# Nanobody Loops on a Greasy, Arginine-Rich Surface: A Worked Design Run

The target is a NIPSNAP family protein from *Serratia ficaria*, and the binder is a nanobody. The chosen site poses a mixed problem: aromatic and aliphatic side chains form a greasy patch, arginines crowd its edge, and a few acids and exposed backbone groups sit nearby. A binder must cover the grease without bringing the wrong charge to its border.

Target sequence: MSRVIEVLQYTLKPGSGAAFHDIMKNQSVPLHQKSGVNILRFGNSLHDPDSYYLVRSFLNSSEMESQLAQFYADACWREGPRGAIINMISESHRVVILGDSLT

Starting nanobody: EVQLVESGGGLVQPGGSLRLSCAASGFTSKKYSTAWFRQAPGKEREGVSGIHNIFRETYYADSVKGRFTISSDNAKNTVYLQMNSLRPEDTAVYYCARVVDTVTKSLDPSEYDYWGKGTLVTVSS

A model of the two together, with the target as the first chain:
Amino acid sequence: MSRVIEVLQYTLKPGSGAAFHDIMKNQSVPLHQKSGVNILRFGNSLHDPDSYYLVRSFLNSSEMESQLAQFYADACWREGPRGAIINMISESHRVVILGDSLT
Amino acid sequence: EVQLVESGGGLVQPGGSLRLSCAASGFTSKKYSTAWFRQAPGKEREGVSGIHNIFRETYYADSVKGRFTISSDNAKNTVYLQMNSLRPEDTAVYYCARVVDTVTKSLDPSEYDYWGKGTLVTVSS
Repeated sequence: MSRVIEVLQYTLKPGSGAAFHDIMKNQSVPLHQKSGVNILRFGNSLHDPDSYYLVRSFLNSSEMESQLAQFYADACWREGPRGAIINMISESHRVVILGDSLT
Repeated sequence: EVQLVESGGGLVQPGGSLRLSCAASGFTSKKYSTAWFRQAPGKEREGVSGIHNIFRETYYADSVKGRFTISSDNAKNTVYLQMNSLRPEDTAVYYCARVVDTVTKSLDPSEYDYWGKGTLVTVSS
């Protein structure tokens, strides 16, 4: 079965793109890796550093919901980067697609 | 201008189920938390469940965990509360509430700025 790909776009507070990326690189991405959540790509958009993308891959929709629920409930996330990340995000958009759509 | 409208309340027997809806209109904020509260006669208003739109994190009062499920439909600007295994002590007026331009995981009613008029849920044999 084709994998499921979650594509997120975050609109960040003006001027926060570099700080947000530092938190993603140094805190959030390592926590994803520790939790077994597969990040395919992440970063600031080339056209606007305050527009940020995060692309995550999952075996299927059931695993996506389970892994994400577990990740966001974890104390390392809640007591780590969560507060700073939420504070910098003004808007979030989500699209979920089949992995075959990228090939 | 801004409005929250609850619906889906009614009379149900113990062990039954109901699904409440909270339709939001007039809100322009892109970052917010929405929560359900309830108030039984002679009691203080208490938090039931909440959700915020950034990570769609959900939170529940201990008394409803495992029985109630909160969810959202962003396209319809609506938050739902699925109530299963209902008990007589769940009888109350259920209110939808929202705080904008921030998010919270608190079920403290003082943290919410906008309120609906409520919908009555009666669990009785």

Residues are numbered sequentially along each chain, not by an antibody scheme. The greasy patch includes the target's Y10, Y72, W77, I85, I86 and I89. Its charged neighbors include R78, R82, R94, E65 and E91.

Structures and binding outcomes here are all computational estimates; none has been measured. The starting nanobody has no reliably predicted placement on the target. Each round mutates the template, meaning the best-ranked design so far, and a variant replaces it only by ranking higher.

## Round 1: K31L and F55G

K31L in CDR1 and F55G in CDR2 are made together. The pair is predicted to be damaging, so the template stays. Neither design has a trustworthy pose, so contacts cannot explain the drop. Chemically, K31L swaps a charge for grease and F55G deletes an aromatic ring, but the round cannot say which matters.

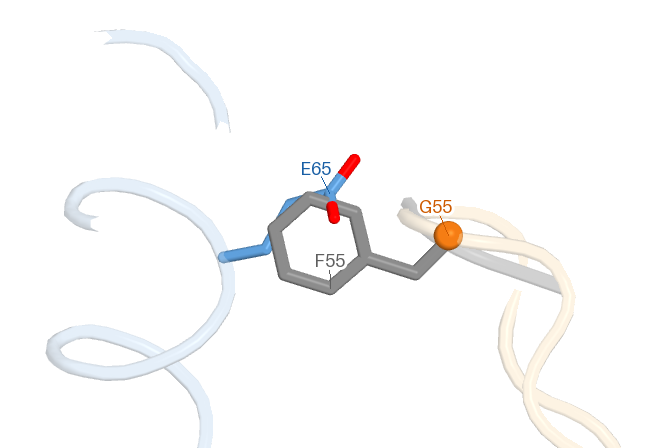
F55G near the target's E65, with the old side chain in gray, the new one in orange and target residues in blue; the old binder is laid onto the new pose. These views use one predicted model apiece and draw its polar contacts as dashes; the text counts only contacts that most of the models share.

## Round 2: R56G

R56G, also in CDR2, removes a long, positively charged side chain. It is predicted to be tolerated, ranking about level with the template, which is kept. Again neither version is placed reliably, so what R56 does at the interface remains open.

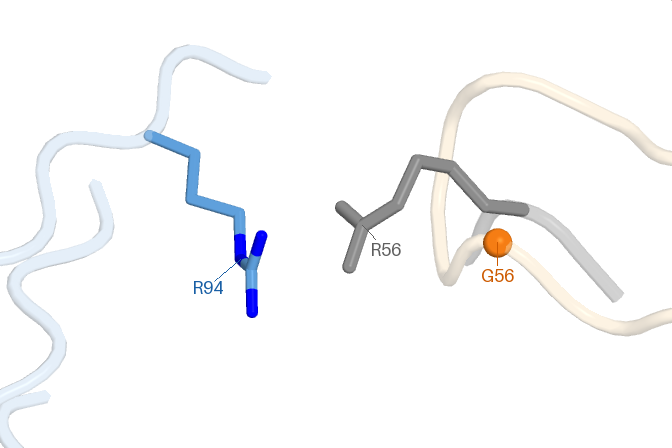
R56G near the target's R94.

## Round 3: K31Q

K31Q returns to CDR1, exchanging a charged side chain for a neutral polar one. It outperforms the template in silico and becomes the new template. The old lysine had no dependable position; Q31 now has one, its side chain hydrogen-bonding to the backbone of the target's I86 and I89. A polar side chain plausibly suits exposed backbone groups, though without a pose for K31 the comparison is one-sided.

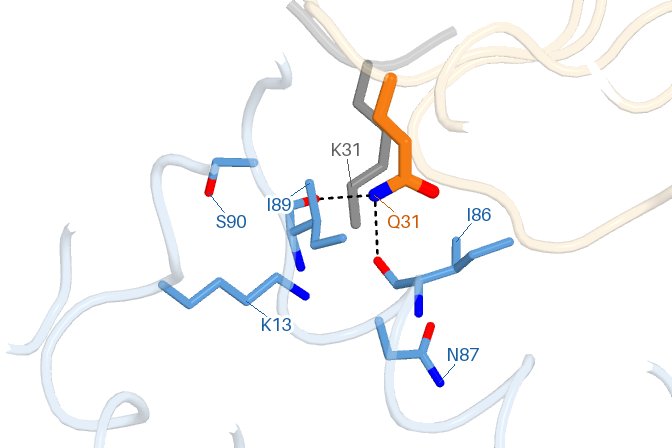
K31Q beside the target's K13, I86, N87, I89 and S90.

## Round 4: K105G

K105G strips a CDR3 residue of its side chain. Predicted affinity increases, and G105 enters the template. K105 lay against the target's R82, with its positive charge close to both R78 and R82. G105 only grazes R82. Nearby, the binder's T58 gains a backbone hydrogen bond to R78, while Y59 rests against R78 and hydrogen-bonds to R82. Relief of like-charge repulsion is the likely reason.

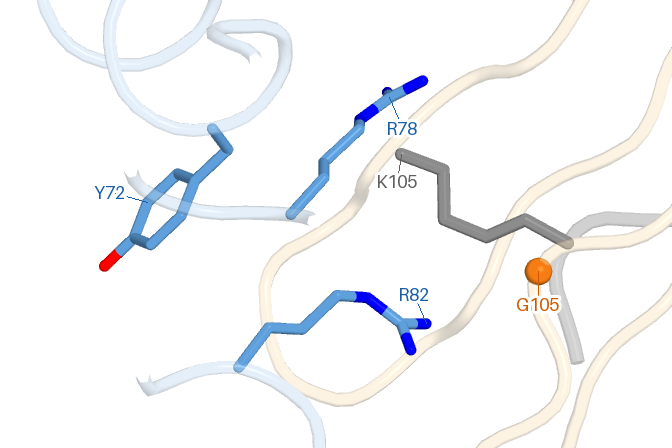
K105G beside the target's Y72, R78 and R82.

## Round 5: F55I and E57N

F55I and E57N change two CDR2 residues at once. The pair is predicted to be severely damaging, and the template stands. In it, F55 covers the target's Y10, Y72, W77, I85, I86 and I89. E57 touches Y72 and R82, hydrogen-bonds to W77 and forms a salt bridge with R82. The variant has no dependable pose. Asparagine has no charge to offer R82, and isoleucine lacks the aromatic ring, but the two effects cannot be separated.

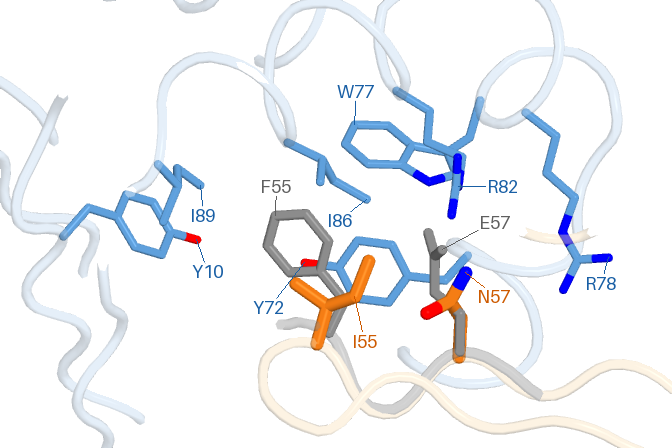
F55I and E57N near the target's Y10, Y72, W77, R78, R82, I86 and I89, with the variant laid onto the earlier design's pose.

## Round 6: T102F and G105N

T102F and G105N both enlarge CDR3 side chains. Together they rank far lower in silico, so neither is carried forward. Before the change, T102 makes slight contact with the target's I86 and G105 with R82; afterward the predicted placement is lost. Added bulk may fit poorly here, but which residue is at fault is unknown.

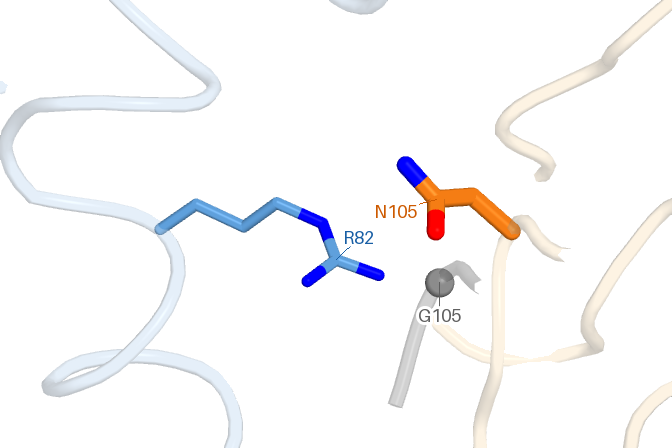
G105N beside the target's R82.

## Round 7: R56V

R56V puts a greasy side chain in place of the CDR2 arginine. It underperforms the template, which is retained. R56 forms a salt bridge with the target's E65, although its charge also sits near that of R94. V56 holds no lasting contact. A nonpolar side chain probably finds poor company between two charged residues.

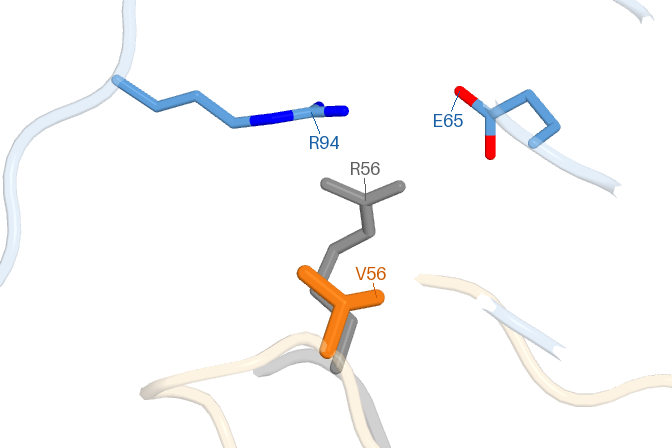
R56V between the target's E65 and R94.

## Round 8: R56I and E57F

R56I and E57F replace neighboring charged residues with greasy ones. Predicted affinity decreases sharply, and the template is unchanged. The template's R56 pairs with the target's E65, and its E57 pairs with R82 while also contacting Y72 and W77. The double mutant loses its reliable pose. Exchanging two charges for grease beside charged partners is a reasonable suspect, with the blame undivided.

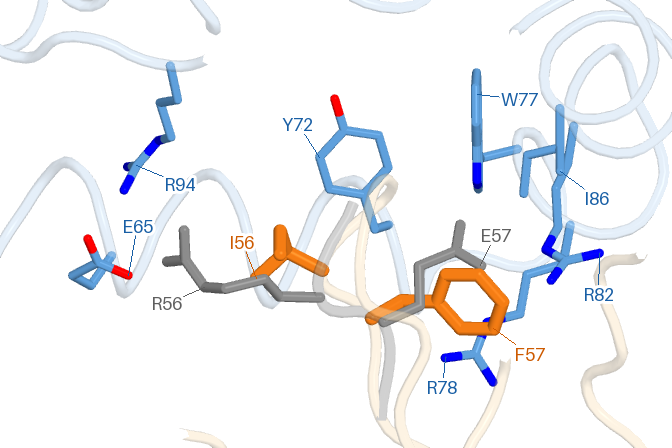
R56I and E57F near the target's E65, Y72, W77, R78, R82, I86 and R94, with the variant laid onto the earlier design's pose.

## Round 9: F55L and E57D

F55L and E57D change both CDR2 positions while preserving their character: one stays greasy, the other acidic. The pair is predicted to be advantageous and forms the new template. L55 still covers the target's Y10, Y72, W77, I85 and I86, giving up only I89. D57 keeps Y72 and the R82 salt bridge but drops the W77 hydrogen bond. Elsewhere, the binder's Q31 and I54 now touch I86, and I54 gains a backbone hydrogen bond to S92. In exchange, R56 loses its salt bridge with E65, and T58 its bond to R78. Smaller side chains may let the loop settle better, but the credit is shared.

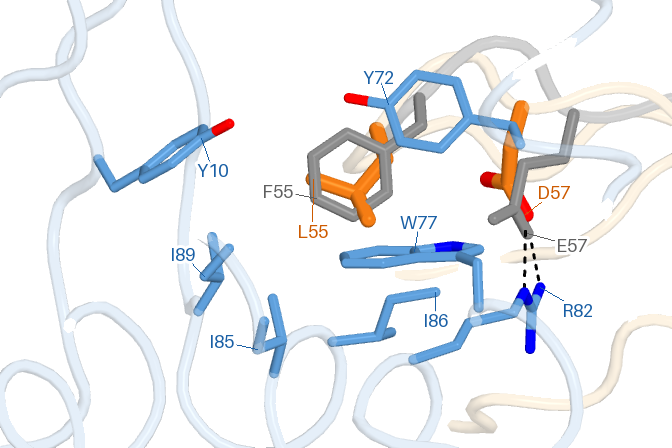
F55L and E57D beside the target's Y10, Y72, W77, R82, I85, I86 and I89.

## Round 10: L55V and T104Q

L55V trims CDR2 while T104Q lengthens a polar CDR3 residue. The combination ranks lower, leaving the template in place. V55 reaches only the target's Y72 and I86, where L55 also covered Y10, W77 and I85. T104 gives up its backbone hydrogen bond to R82, and the binder's V103 leaves G83. Valine's smaller size plausibly accounts for the thinner greasy contact, though T104Q may contribute.

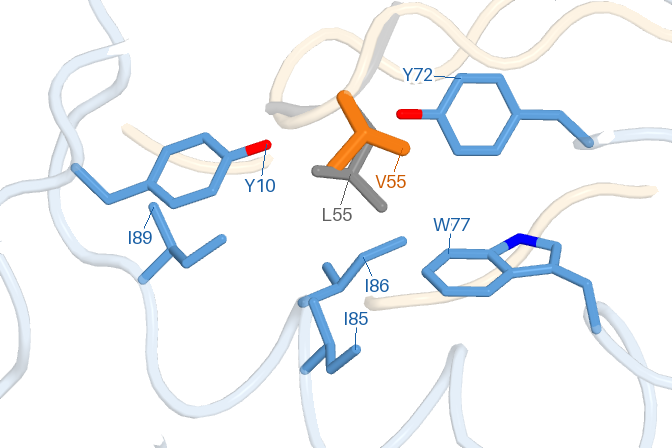
L55V beside the target's Y10, Y72, W77, I85, I86 and I89.

## Round 11: I54E

I54E places an acid in the middle of CDR2. It is predicted to be severely damaging, and the template survives. I54 sits against the target's I86 and I89, with a backbone hydrogen bond to S92. E54 leaves the design without a credible pose. Here a single mutation carries the whole effect: a charge is costly to bury against isoleucines.

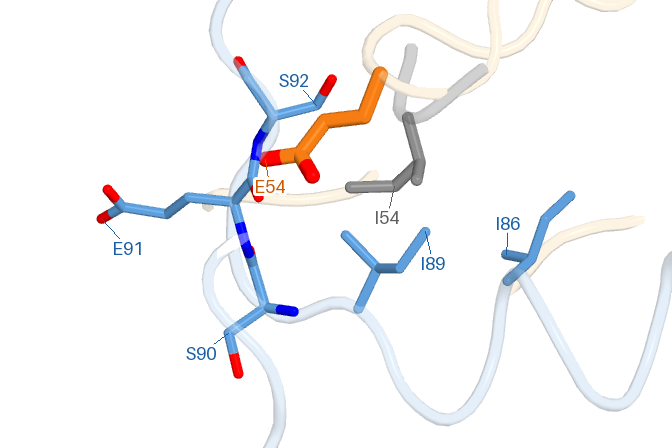
I54E near the target's I86, I89, S90, E91 and S92, with the variant laid onto the earlier design's pose.

## Round 12: D57E

D57E keeps the negative charge and lengthens the side chain. It underperforms in silico, so D57 remains. Oddly, E57 makes more contacts of its own: it holds Y72 and the salt bridge with the target's R82, and adds the W77 hydrogen bond. Meanwhile the binder's Q31 leaves I86, L55 leaves I85 and V103 leaves G83. The extra length may disturb these neighbors.

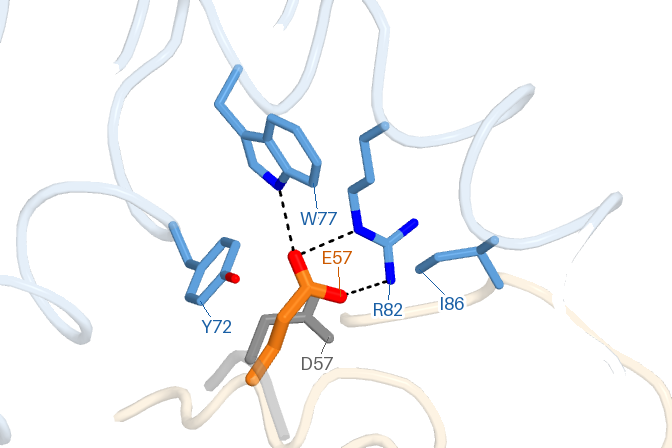
D57E beside the target's Y72, W77, R82 and I86.

## Round 13: R56K and V103M

R56K keeps a positive charge in CDR2, and V103M lengthens a greasy CDR3 side chain. Together they rank far lower, and the template holds. K56 has no lasting contact; R56 itself was merely close to the target's R94. M103 keeps its backbone hydrogen bond to R82 and its contact with G83 and I86, but loses N87. The binder's L55 also leaves I85, and G105 loses a backbone bond to R78. These modest losses do not explain so large a fall.

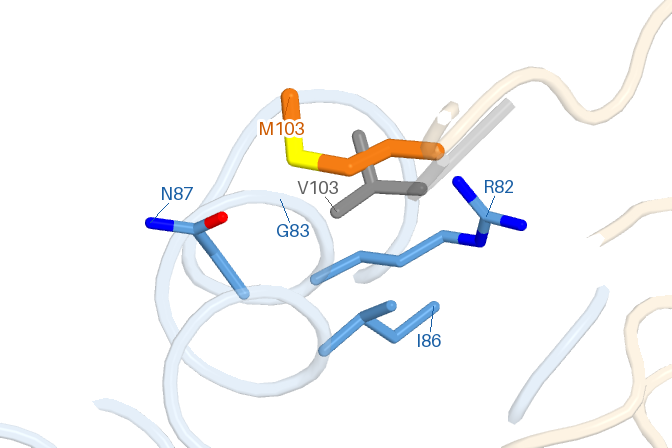
V103M beside the target's R82, G83, I86 and N87.

## Round 14: Q31K and T104V

Q31K restores the original CDR1 lysine, and T104V makes a CDR3 residue greasy. Predicted affinity increases strongly, and the pair defines the new template. The K31 side chain hydrogen-bonds to the backbone of the target's I86, N87 and I89, one residue more than Q31, despite nearby K13. V104 merely grazes R82, without T104's backbone bond. The binder's R56 regains its salt bridge with E65, while I54 leaves I86 and V103 leaves G83. Lysine's length may help it reach more backbone, but the contacts do not account for the size of the gain or divide the credit.

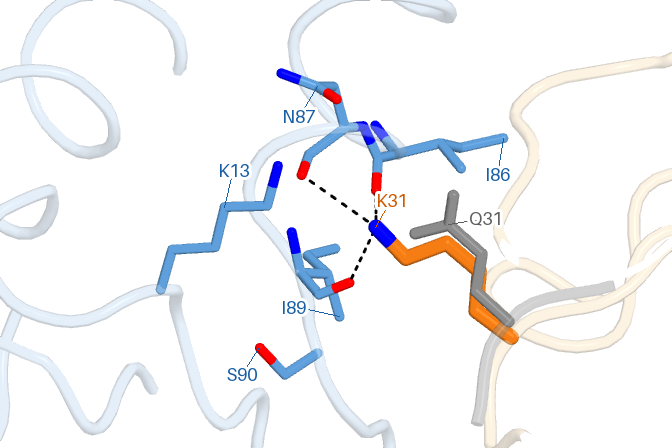
Q31K beside the target's K13, I86, N87, I89 and S90.

## Round 15: L55F and R56I

L55F restores the aromatic ring, while R56I removes the neighboring charge. The pair is predicted to be severely damaging, so the template is kept. F55 retains every greasy contact of L55 and adds the target's I89. I56 finds no lasting partner, forfeiting R56's salt bridge with E65 and its contact with R94. Backbone bonds from the binder's I54 to S92 and G105 to R78 also vanish, though T58 gains one to R78. Grease among charges at 56 is the likelier problem, but this is not isolated.

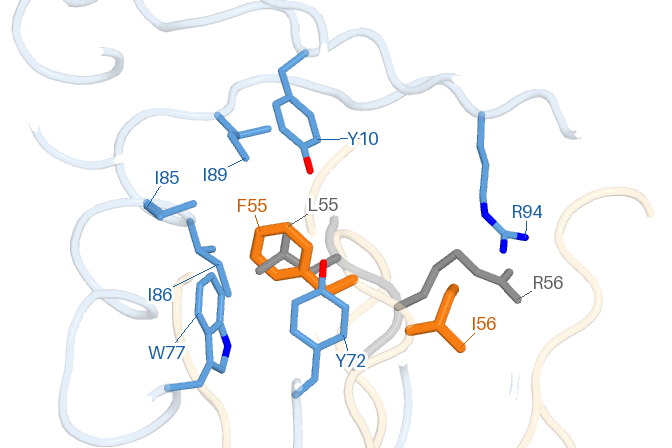
L55F and R56I beside the target's Y10, Y72, W77, I85, I86, I89 and R94.

## Round 16: I54V and R56K

I54V and R56K are both conservative CDR2 swaps. Even so, the double mutant ranks lower, and the template stays. V54 touches the target's I86 and I89 but loses E91 and the backbone bond to S92. K56 fails to replace R56's salt bridge with E65. Similar chemistry evidently does not guarantee similar contacts, and either mutation could be responsible.

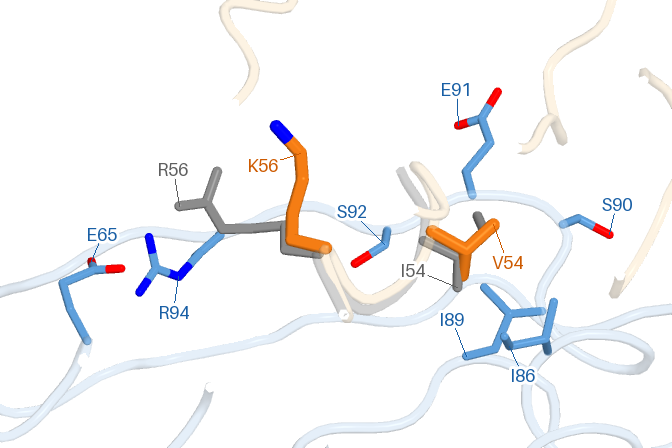
I54V and R56K beside the target's E65, I86, I89, S90, E91, S92 and R94.

## Round 17: L55R and D57G

L55R brings a positive charge to the greasy patch, and D57G deletes an acid. Predicted affinity decreases sharply, and the template is untouched. L55 had covered the target's Y10, Y72, W77, I85 and I86, while D57 paired with R82. The variant has no believable placement. A charge amid grease and an arginine left unpaired both look unfavorable, in unknown proportion.

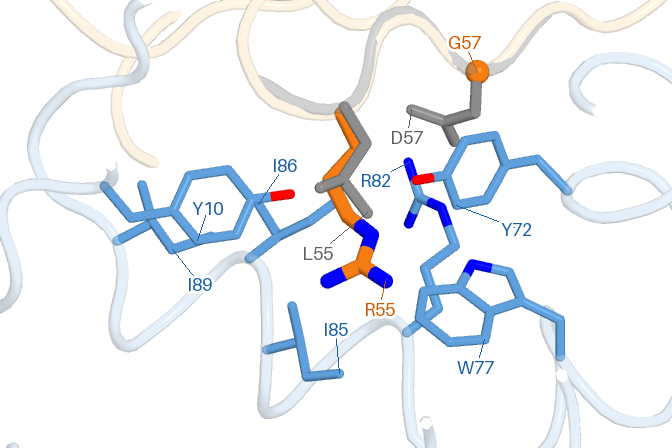
L55R and D57G near the target's Y10, Y72, W77, R82, I85, I86 and I89, with the variant laid onto the earlier design's pose.

## Round 18: R56G

R56G is tested again, now against a well-placed template. It is once more predicted to be tolerated, with no clear change in rank, and the template keeps R56. G56 loses the salt bridge with the target's E65 and the contact with R94, but also the like charge near R94. Those gains and losses may roughly cancel.

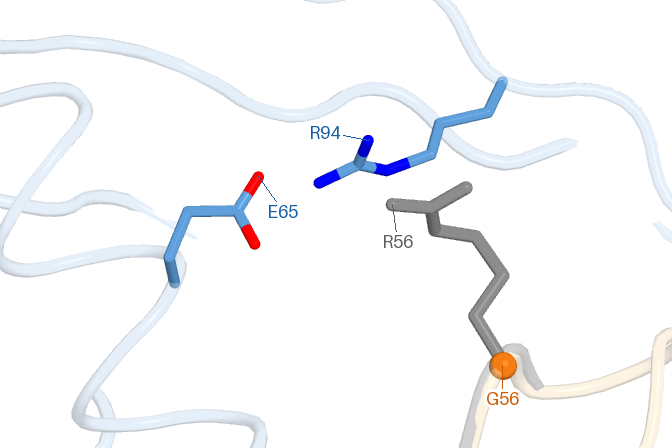
R56G near the target's E65 and R94.

## The final design

The best design is the template set in round 14. It differs from the start by F55L, E57D, T104V and K105G, and ranks far higher in silico, with a confidently predicted interface.

Final nanobody: EVQLVESGGGLVQPGGSLRLSCAASGFTSKKYSTAWFRQAPGKEREGVSGIHNILRDTYYADSVKGRFTISSDNAKNTVYLQMNSLRPEDTAVYYCARVVDTVVGSLDPSEYDYWGKGTLVTVSS

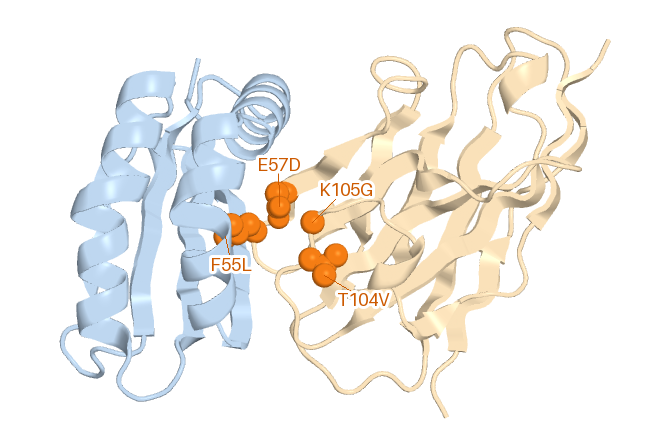
The whole final complex, with the target in pale blue, the binder in pale orange and the side chains that differ from the start as orange spheres.

## What this target wants from a binder

The predictions favor a CDR2 that does most of the work. Position 55 wants a greasy side chain large enough to cover the target's Y10, Y72, W77, I85 and I86. Leucine serves best so far, though its edge over phenylalanine was never isolated; glycine, valine, isoleucine and arginine all appeared in losing pairs. Position 54 favors isoleucine, and an acid there is clearly predicted to be damaging. Position 57 wants an acid to pair with R82, and aspartate outranks glutamate in a direct test.

Position 56 is subtler. Arginine can pair with E65, yet glycine ranks about equally, so the salt bridge seems dispensable. Valine alone ranks lower, and isoleucine and lysine appear only in losing pairs.

In CDR1, position 31 favors a polar side chain that reaches the backbone around I86 to I89. Glutamine beat lysine early, but lysine returned in a winning pair, so the better choice depends on context or on T104V. The final model also pairs the binder's K30 with E91, a contact no round tested.

In CDR3, glycine at 105 is favored over lysine, keeping positive charge away from R78 and R82. Valine at 103 contacts I86 and N87, and valine at 104 arrived with a large gain, but neither has been tested alone. Overall, the predictions favor grease on the patch and an acid facing R82, and they warn against charge buried in the grease or extra positive charge beside the arginines.